The target is bacterial FMN reductase (NADPH).

Target sequence: MKLVVVSAGLSVPSSTRLLADRLAAAVVRRADAEVDVQVIEVRDLAVEIAHNLTNGFPGRALAAAQDAVTGADGLIVVTPVFSASYSGLFKSFFDVLDKDALTGKPVLLAATGGTARHSLVLDHALRPLFSYLRAVAVPTGVYAASEDWGAEGLAERIERAGQELASLMPKAGHRTEPRVVPFAEQLAALEP

Starting minibinder sequence: GLRGETEFLIEVAFDYFRIYKSGDTRRSQRVLQKMARYFKRHLSREELEEALRAIENGEFDAVFEREGEEYSQADIREVKEIIILFLEYLIENS

Folding the sequences together gives this model.
Amino acid sequence: MKLVVVSAGLSVPSSTRLLADRLAAAVVRRADAEVDVQVIEVRDLAVEIAHNLTNGFPGRALAAAQDAVTGADGLIVVTPVFSASYSGLFKSFFDVLDKDALTGKPVLLAATGGTARHSLVLDHALRPLFSYLRAVAVPTGVYAASEDWGAEGLAERIERAGQELASLMPKAGHRTEPRVVPFAEQLAALEP
Amino acid sequence: GLRGETEFLIEVAFDYFRIYKSGDTRRSQRVLQKMARYFKRHLSREELEEALRAIENGEFDAVFEREGEEYSQADIREVKEIIILFLEYLIENS
Repeated sequence: MKLVVVSAGLSVPSSTRLLADRLAAAVVRRADAEVDVQVIEVRDLAVEIAHNLTNGFPGRALAAAQDAVTGADGLIVVTPVFSASYSGLFKSFFDVLDKDALTGKPVLLAATGGTARHSLVLDHALRPLFSYLRAVAVPTGVYAASEDWGAEGLAERIERAGQELASLMPKAGHRTEPRVVPFAEQLAALEP
Repeated sequence: GLRGETEFLIEVAFDYFRIYKSGDTRRSQRVLQKMARYFKRHLSREELEEALRAIENGEFDAVFEREGEEYSQADIREVKEIIILFLEYLIENS
């Protein structure tokens, strides 16, 4: 199984990455099969994201990240709260994905913030976005305020969300080899 | 300039090729459509013809080797053929 983690923290170290790592560990503990975990630090892609927004194409690093998200069996997404919402960088990464990249994909939604007052970001910003993208968000989202670190309630919520995502992730199954369509057919299908 | 746009075409063609060879036809078709819209908008017919001649004459072979560093020589040749067919398509439809 392939688990991809999208972390939009800006600093090193960041509480956003800490939450991302704890959520990934919880998924791994609850999975029935071996899990390959890949973490995408969105801040390392910021320039390529901006270029993709303006000219329509990713660079190599962004393209590899897009492939990883598209091919994932499960997704963890973690954003710091900026201006009462997901960060602009977080949103911009999802804006440059293929429109079908998340369709039917199990996703765990999470955010970090300075205060508990922004916990509604999960339901008011993140859940609507991922519903629009046609992802299958697990019922438990995780918000971590600065005061929540070390509290038993956060740890319990992380474990619950991790179990929910692990339960939705597809197990290894039979795969048919994809067929490559001749290039001339793709050219003929272009719209003027 | 035209040299810069031609190098960009080679770069995005390798991105397309990666997806194309994966067999994800919907995704590769969308990338190819974006390429067609971009280069039709940014290059005139005359510029497309000059890019085609320059690529056919080997003037960009160093760029193909650089962008194709992780690819076999057979794959690099296939990308070059894909670009030639793509430019011919754009020229005919410009």

All structures and binding outcomes described here are computational predictions, not assay measurements.

## Candidate 1: H42R+F64L+E88R

H42R+F64L+E88R is disfavored by the calculation relative to the starting design, which remains the running best. These binder positions, in helices 2, 4 and 5, have no persistent contact with the target beforehand. The edited binder cannot be placed reliably, so the contacts leave the loss unexplained.

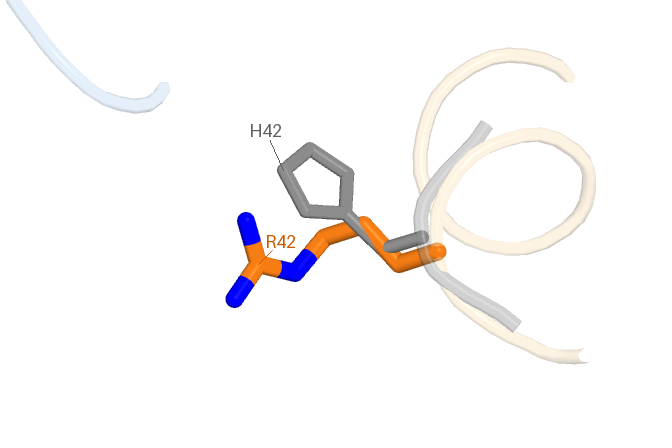
H42R, with the old side chain gray and the new one orange; target residues, blue in other close-ups, are too distant to draw. The close-ups each come from a single predicted structure, whose polar contacts are dashed; some don't hold up in repeat predictions, and the text doesn't count them.

## Candidate 2: I82M+L85F

With I82M+L85F, computed binding goes up, and both edits enter the running best. In helix 5, M82 rests against target F183 as isoleucine did, while F85 trades leucine's packing there for glancing contact with target F183 and L187. Binder Y20 loses contacts with target V181 and P182. Flexible methionine may fit the aromatic ring better, but the contacts show no clear source of the gain.

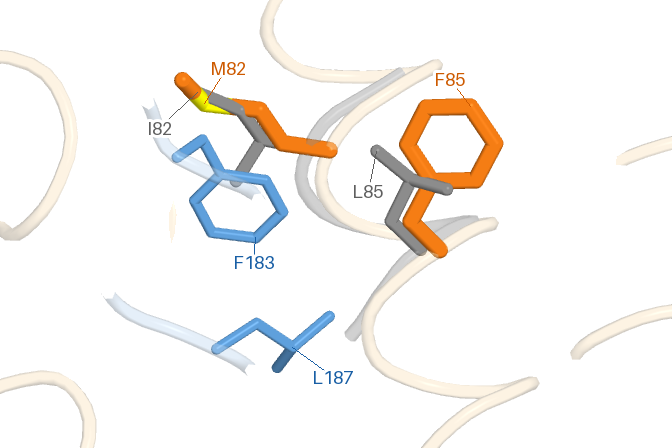
I82M+L85F beside target F183 and L187.

## Candidate 3: Y16R+Y20W+V31Y

Y16R+Y20W+V31Y is strongly disfavored and yields no dependable model of the complex. In the running best, helix 1 residues Y16 and Y20 combine packing and hydrogen bonds around target F183 and Q186, while binder V31 grazes target F57. Added charge or bulk could disturb either patch.

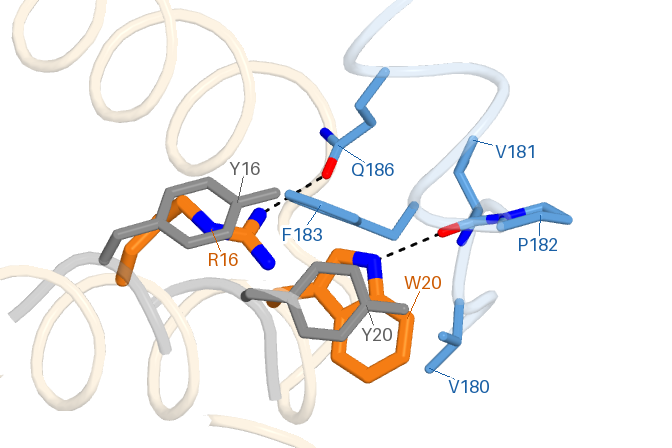
Y16R+Y20W with target V180 through F183 and Q186.

## Candidate 4: T25N+R26K+R37H

T25N+R26K+R37H is favored by the calculation, and all three helix 2 edits carry forward. Where T25 simply lay against target V181, N25 hydrogen-bonds to the backbone of target R179 and V181, contacts target V180 and V181, and bonds through its own backbone to target Q186. Binder Y20 also regains its bond to target V181.

K26 gives up arginine's salt bridge with target D100, and position 37 makes no lasting contact either way. Asparagine's amide, well suited to pairing with exposed backbone, is the likeliest contributor, though this candidate does not isolate it.

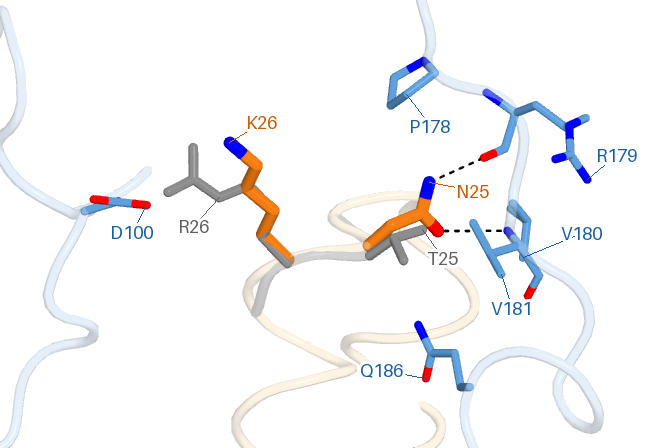
T25N+R26K near target D100, P178 through V181, and Q186.

## Candidate 5: R27Y

R27Y sends computed binding sharply down, leaving the binder's placement uncertain. From helix 2, R27 forms a salt bridge with target D67 and leans on target D98. Neutral tyrosine cannot replace the positive charge that this acidic patch appears to need.

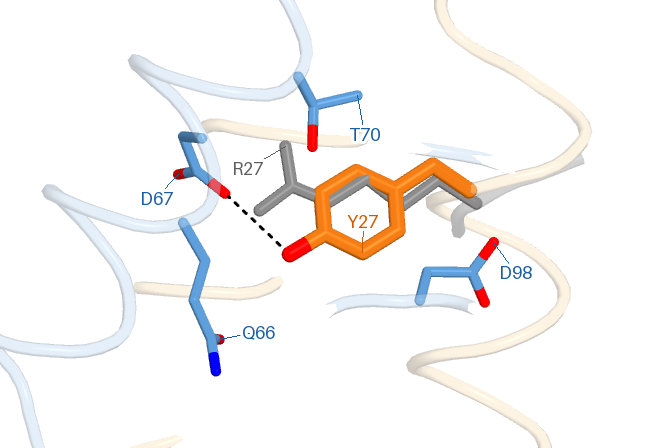
R27Y among target Q66, D67, T70 and D98.

## Candidate 6: K21A

K21A leaves computed binding about level and is not kept. Lysine and alanine alike only brush target V180 from helix 1, suggesting that the long, charged side chain contributes little here.

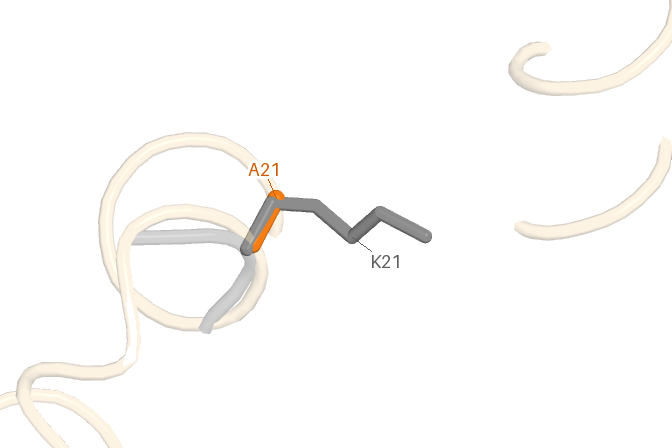
K21A, with no target residue near enough to draw.

## Candidate 7: Y20W+Q33D+M82Q

For Y20W+Q33D+M82Q, computed binding goes down. W20 still packs against target F183 but lacks tyrosine's hydrogen bond to that residue's backbone. The shorter D33 in helix 2 keeps target L190 yet loses both packing and a backbone bond with target E191, whose charge may repel it. Q82 retains contact with target F183. The missing bonds are plausible causes.

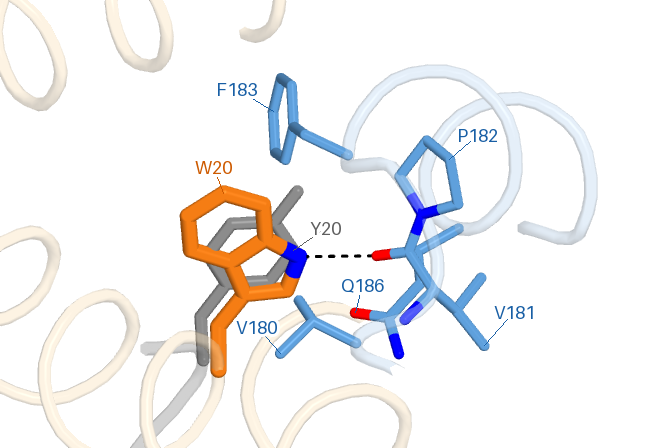
Y20W against target V180 through F183 and Q186.

## Candidate 8: Y89R

Y89R is disfavored by the calculation. In helix 5, tyrosine covers target L187 and L190. Arginine keeps the first contact and bonds to the backbone of target L187 and A188, but loses the second. Binder F86 gains packing, while binder D15, Y20 and N25 each shed an interaction. New hydrogen bonds apparently do not make up for an aromatic ring over the leucines.

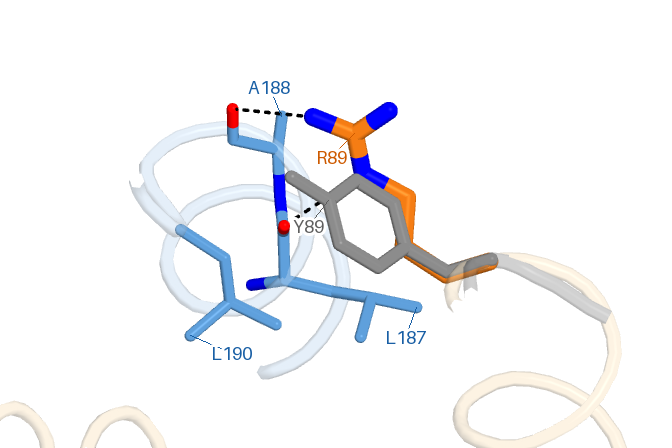
Y89R next to target L187, A188 and L190.

## Candidate 9: N25T

The reversion N25T lowers computed binding. Threonine holds only its contact with target V181, giving up the hydrogen bonds to target R179, V181 and Q186. Extra packing by binder Y20 does not compensate. This single edit isolates the value of N25, probably because its amide reaches backbone groups that the shorter threonine cannot.

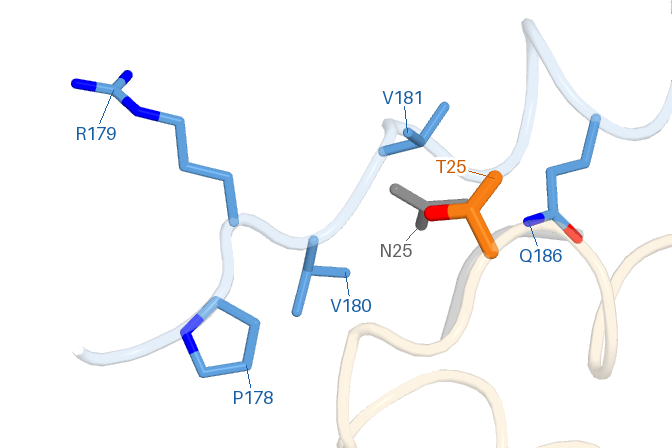
N25T alongside target P178 through V181 and Q186.

## Candidate 10: Q33K+K34N

With Q33K+K34N, computed binding falls steeply, and no trustworthy arrangement emerges. Beforehand, Q33 lies against target L190 and E191 and bonds to the latter's backbone, while K34 lies along target F57 and bonds to the backbone of target G56. These helix 2 neighbors serve different patches, and either edit could be responsible.

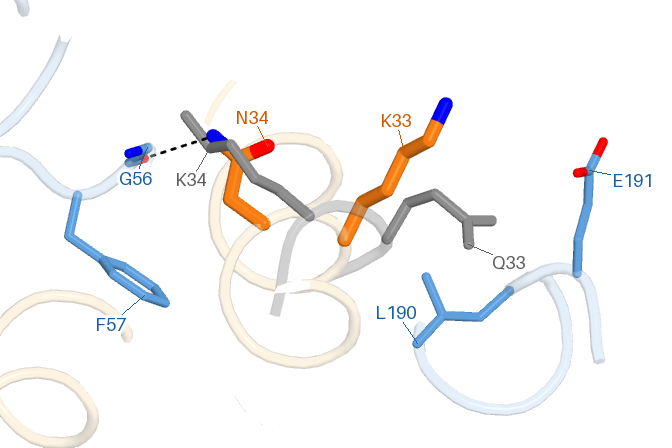
Q33K+K34N with target G56, F57, L190 and E191.

## Candidate 11: F8L+L32E+F86V

F8L+L32E+F86V is heavily disfavored, with no reliably modelled complex. In the running best, F8 meets target F57, F86 skims target F183 and L187, and L32 nestles among target F183, Q186, L187 and L190. Placing a charge in that mostly hydrophobic cluster is probably costly, although shrinking the two phenylalanines may also matter.

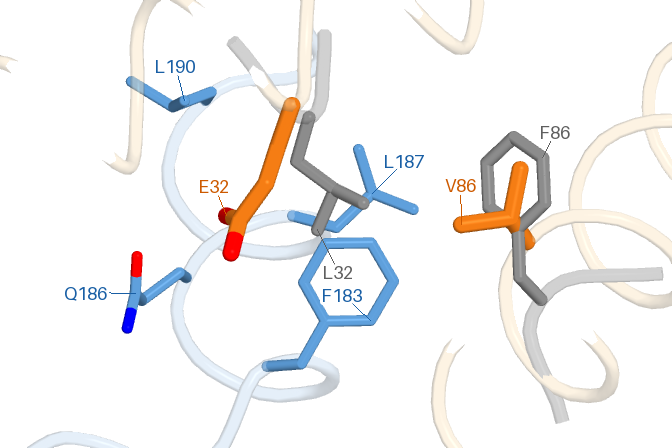
L32E+F86V near target F183, Q186, L187 and L190.

## Candidate 12: N25T+F85A

N25T+F85A brings computed binding down. T25 again lacks the bonds to the backbone of target R179 and V181, though the bond to target Q186 survives. A85, like phenylalanine, has only marginal contact with target F183 and L187. Since N25T is disfavored alone, it could account for the result.

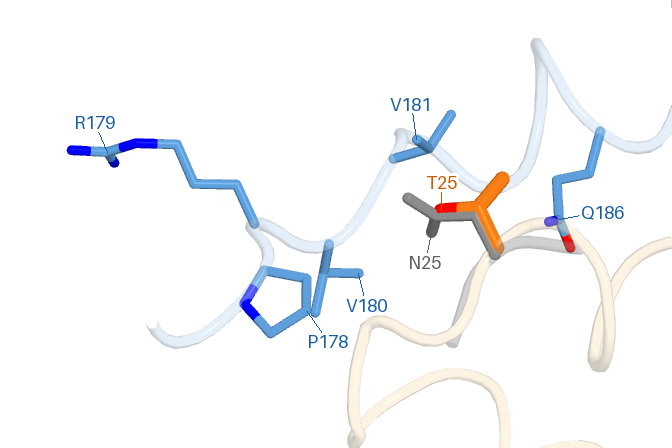
N25T facing target P178 through V181 and Q186.

## Candidate 13: R27H+S28T+L32W

R27H+S28T+L32W is strongly disfavored by the calculation, which cannot settle on a placement. The original helix 2 residues supply a salt bridge to target D67, a hydrogen bond to target Q186 and packing around target L187, respectively. Histidine is mostly neutral, threonine adds a branch and tryptophan is much larger than leucine, so each could interfere.

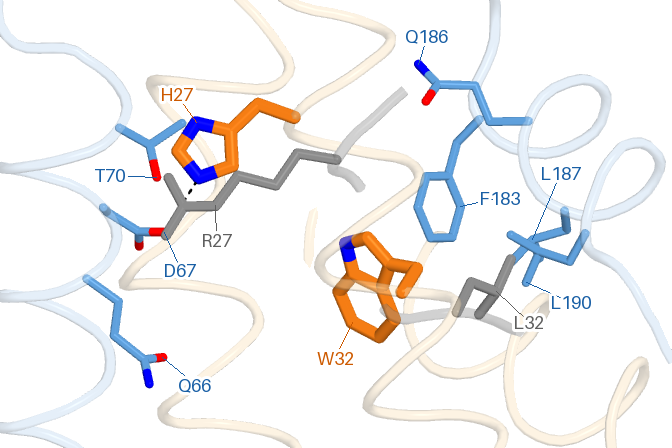
R27H+L32W with target residues including D67, F183, Q186, L187 and L190.

## Candidate 14: V31Y

Under V31Y, computed binding drops a long way. Valine in helix 2 scarcely reaches target F57, whereas tyrosine presses against target F57 and P58. Binder Y20 and R27 also gain contacts, but D15 loses target P58, and Y20 and N25 each lose a hydrogen bond. The large ring may shift the binder's seating: more contact need not mean a better fit. This edit could also explain candidate 3.

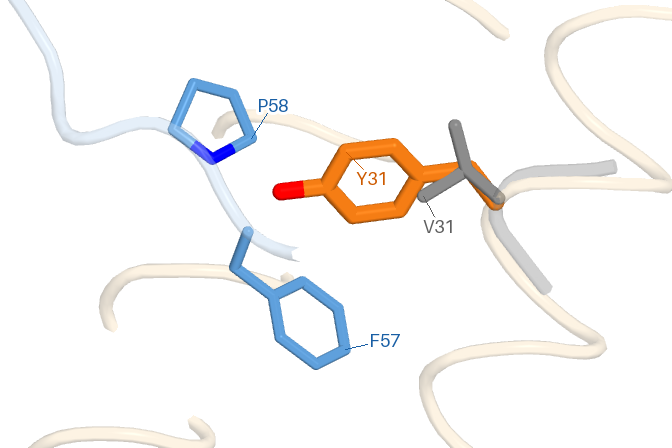
V31Y beside target F57 and P58.

## Candidate 15: M82Q

M82Q makes essentially no difference to computed binding, and methionine stays. Glutamine, similarly long and flexible, preserves the contact with target F183, which points to the other edits as the trouble in candidate 7. Binder Y20 and N25 lose the same hydrogen bonds as in candidates 8 and 14, so those losses alone are unlikely to explain either decline.

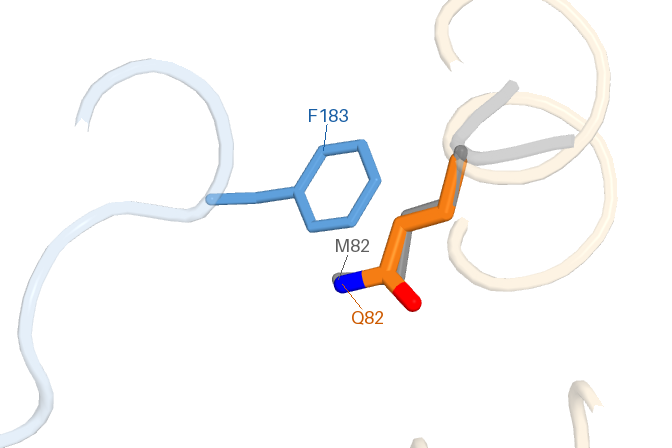
M82Q against target F183.

## Candidate 16: D15N

D15N raises computed binding and joins the running best. Both side chains sit against target P58 from helix 1, so the contacts do not explain the gain. One possibility is that a neutral amide costs less than a carboxylate to shield from water beside proline.

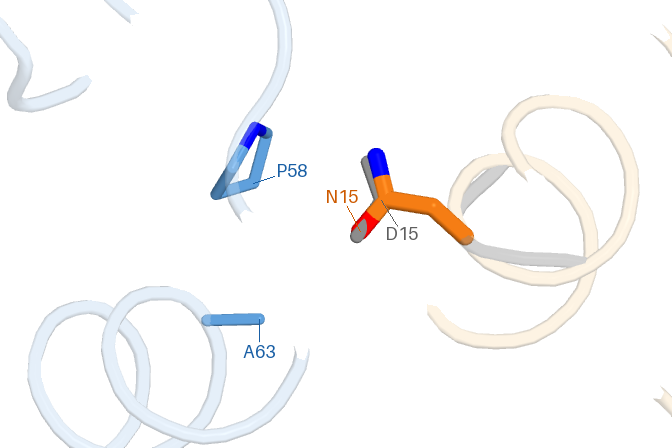
D15N near target P58 and A63.

## Candidate 17: Y16R+Y20W+N25T

Y16R+Y20W+N25T is disfavored by a wide margin. R16 keeps tyrosine's contacts with target F183 and Q186, but W20 loses the bonds to the backbone of target V181 and F183, and T25 has no lasting contact. Binder S28 also releases target Q186. Although binder F85 and F86 now meet target F183, that packing seems unable to replace the hydrogen-bond network.

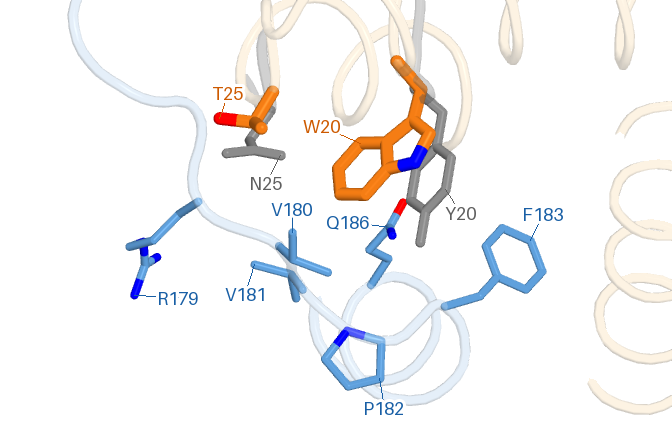
Y20W+N25T with target R179 through F183 and Q186.

## What the target wants

The overall best is candidate 16, which carries D15N+T25N+R26K+R37H+I82M+L85F. The calculation strongly favors it over the starting design and models its interface with confidence.

Final sequence: GLRGETEFLIEVAFNYFRIYKSGDNKRSQRVLQKMAHYFKRHLSREELEEALRAIENGEFDAVFEREGEEYSQADIREVKEMIIFFLEYLIENS

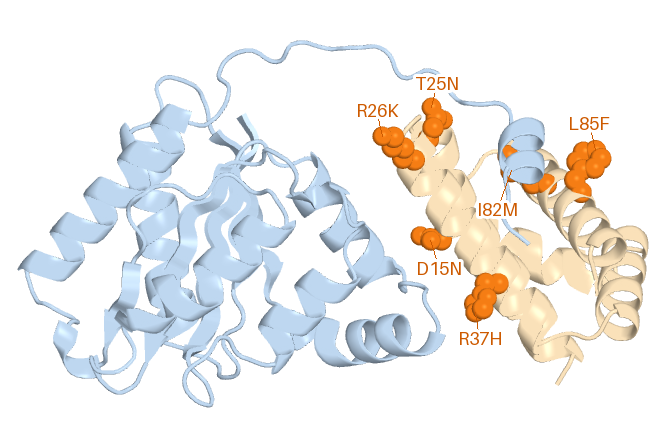
The final complex, with the target pale blue, the binder pale orange and side chains that differ from the start as orange spheres.

The predictions favor a binder that hydrogen-bonds to the target's backbone from R179 to F183. Asparagine at binder position 25 has the most direct support. Y20 appears to share this job, although it is never edited alone, and Q33 does similar work at target E191. Binder Y16, S28 and Q29 add hydrogen bonds at target Q186.

Over target F183, L187 and L190, the favored design places aromatic or hydrophobic side chains, notably binder Y16, L32 and Y89, while position 82 accepts methionine or glutamine. The acidic patch of target D67, D98 and D100 is met by binder R18, R27 and R30. Around target F57 and P58, the favored arrangement is packing from binder F8, V12, K34, M35 and Y38, with neutral asparagine at 15 and compact valine at 31.

The calculations argue against tyrosine at binder positions 27 and 31, arginine at 89 and threonine at 25. Less directly, because the edits come in groups, they also discourage tryptophan at 20, charge or bulk at 32, and charge at 33.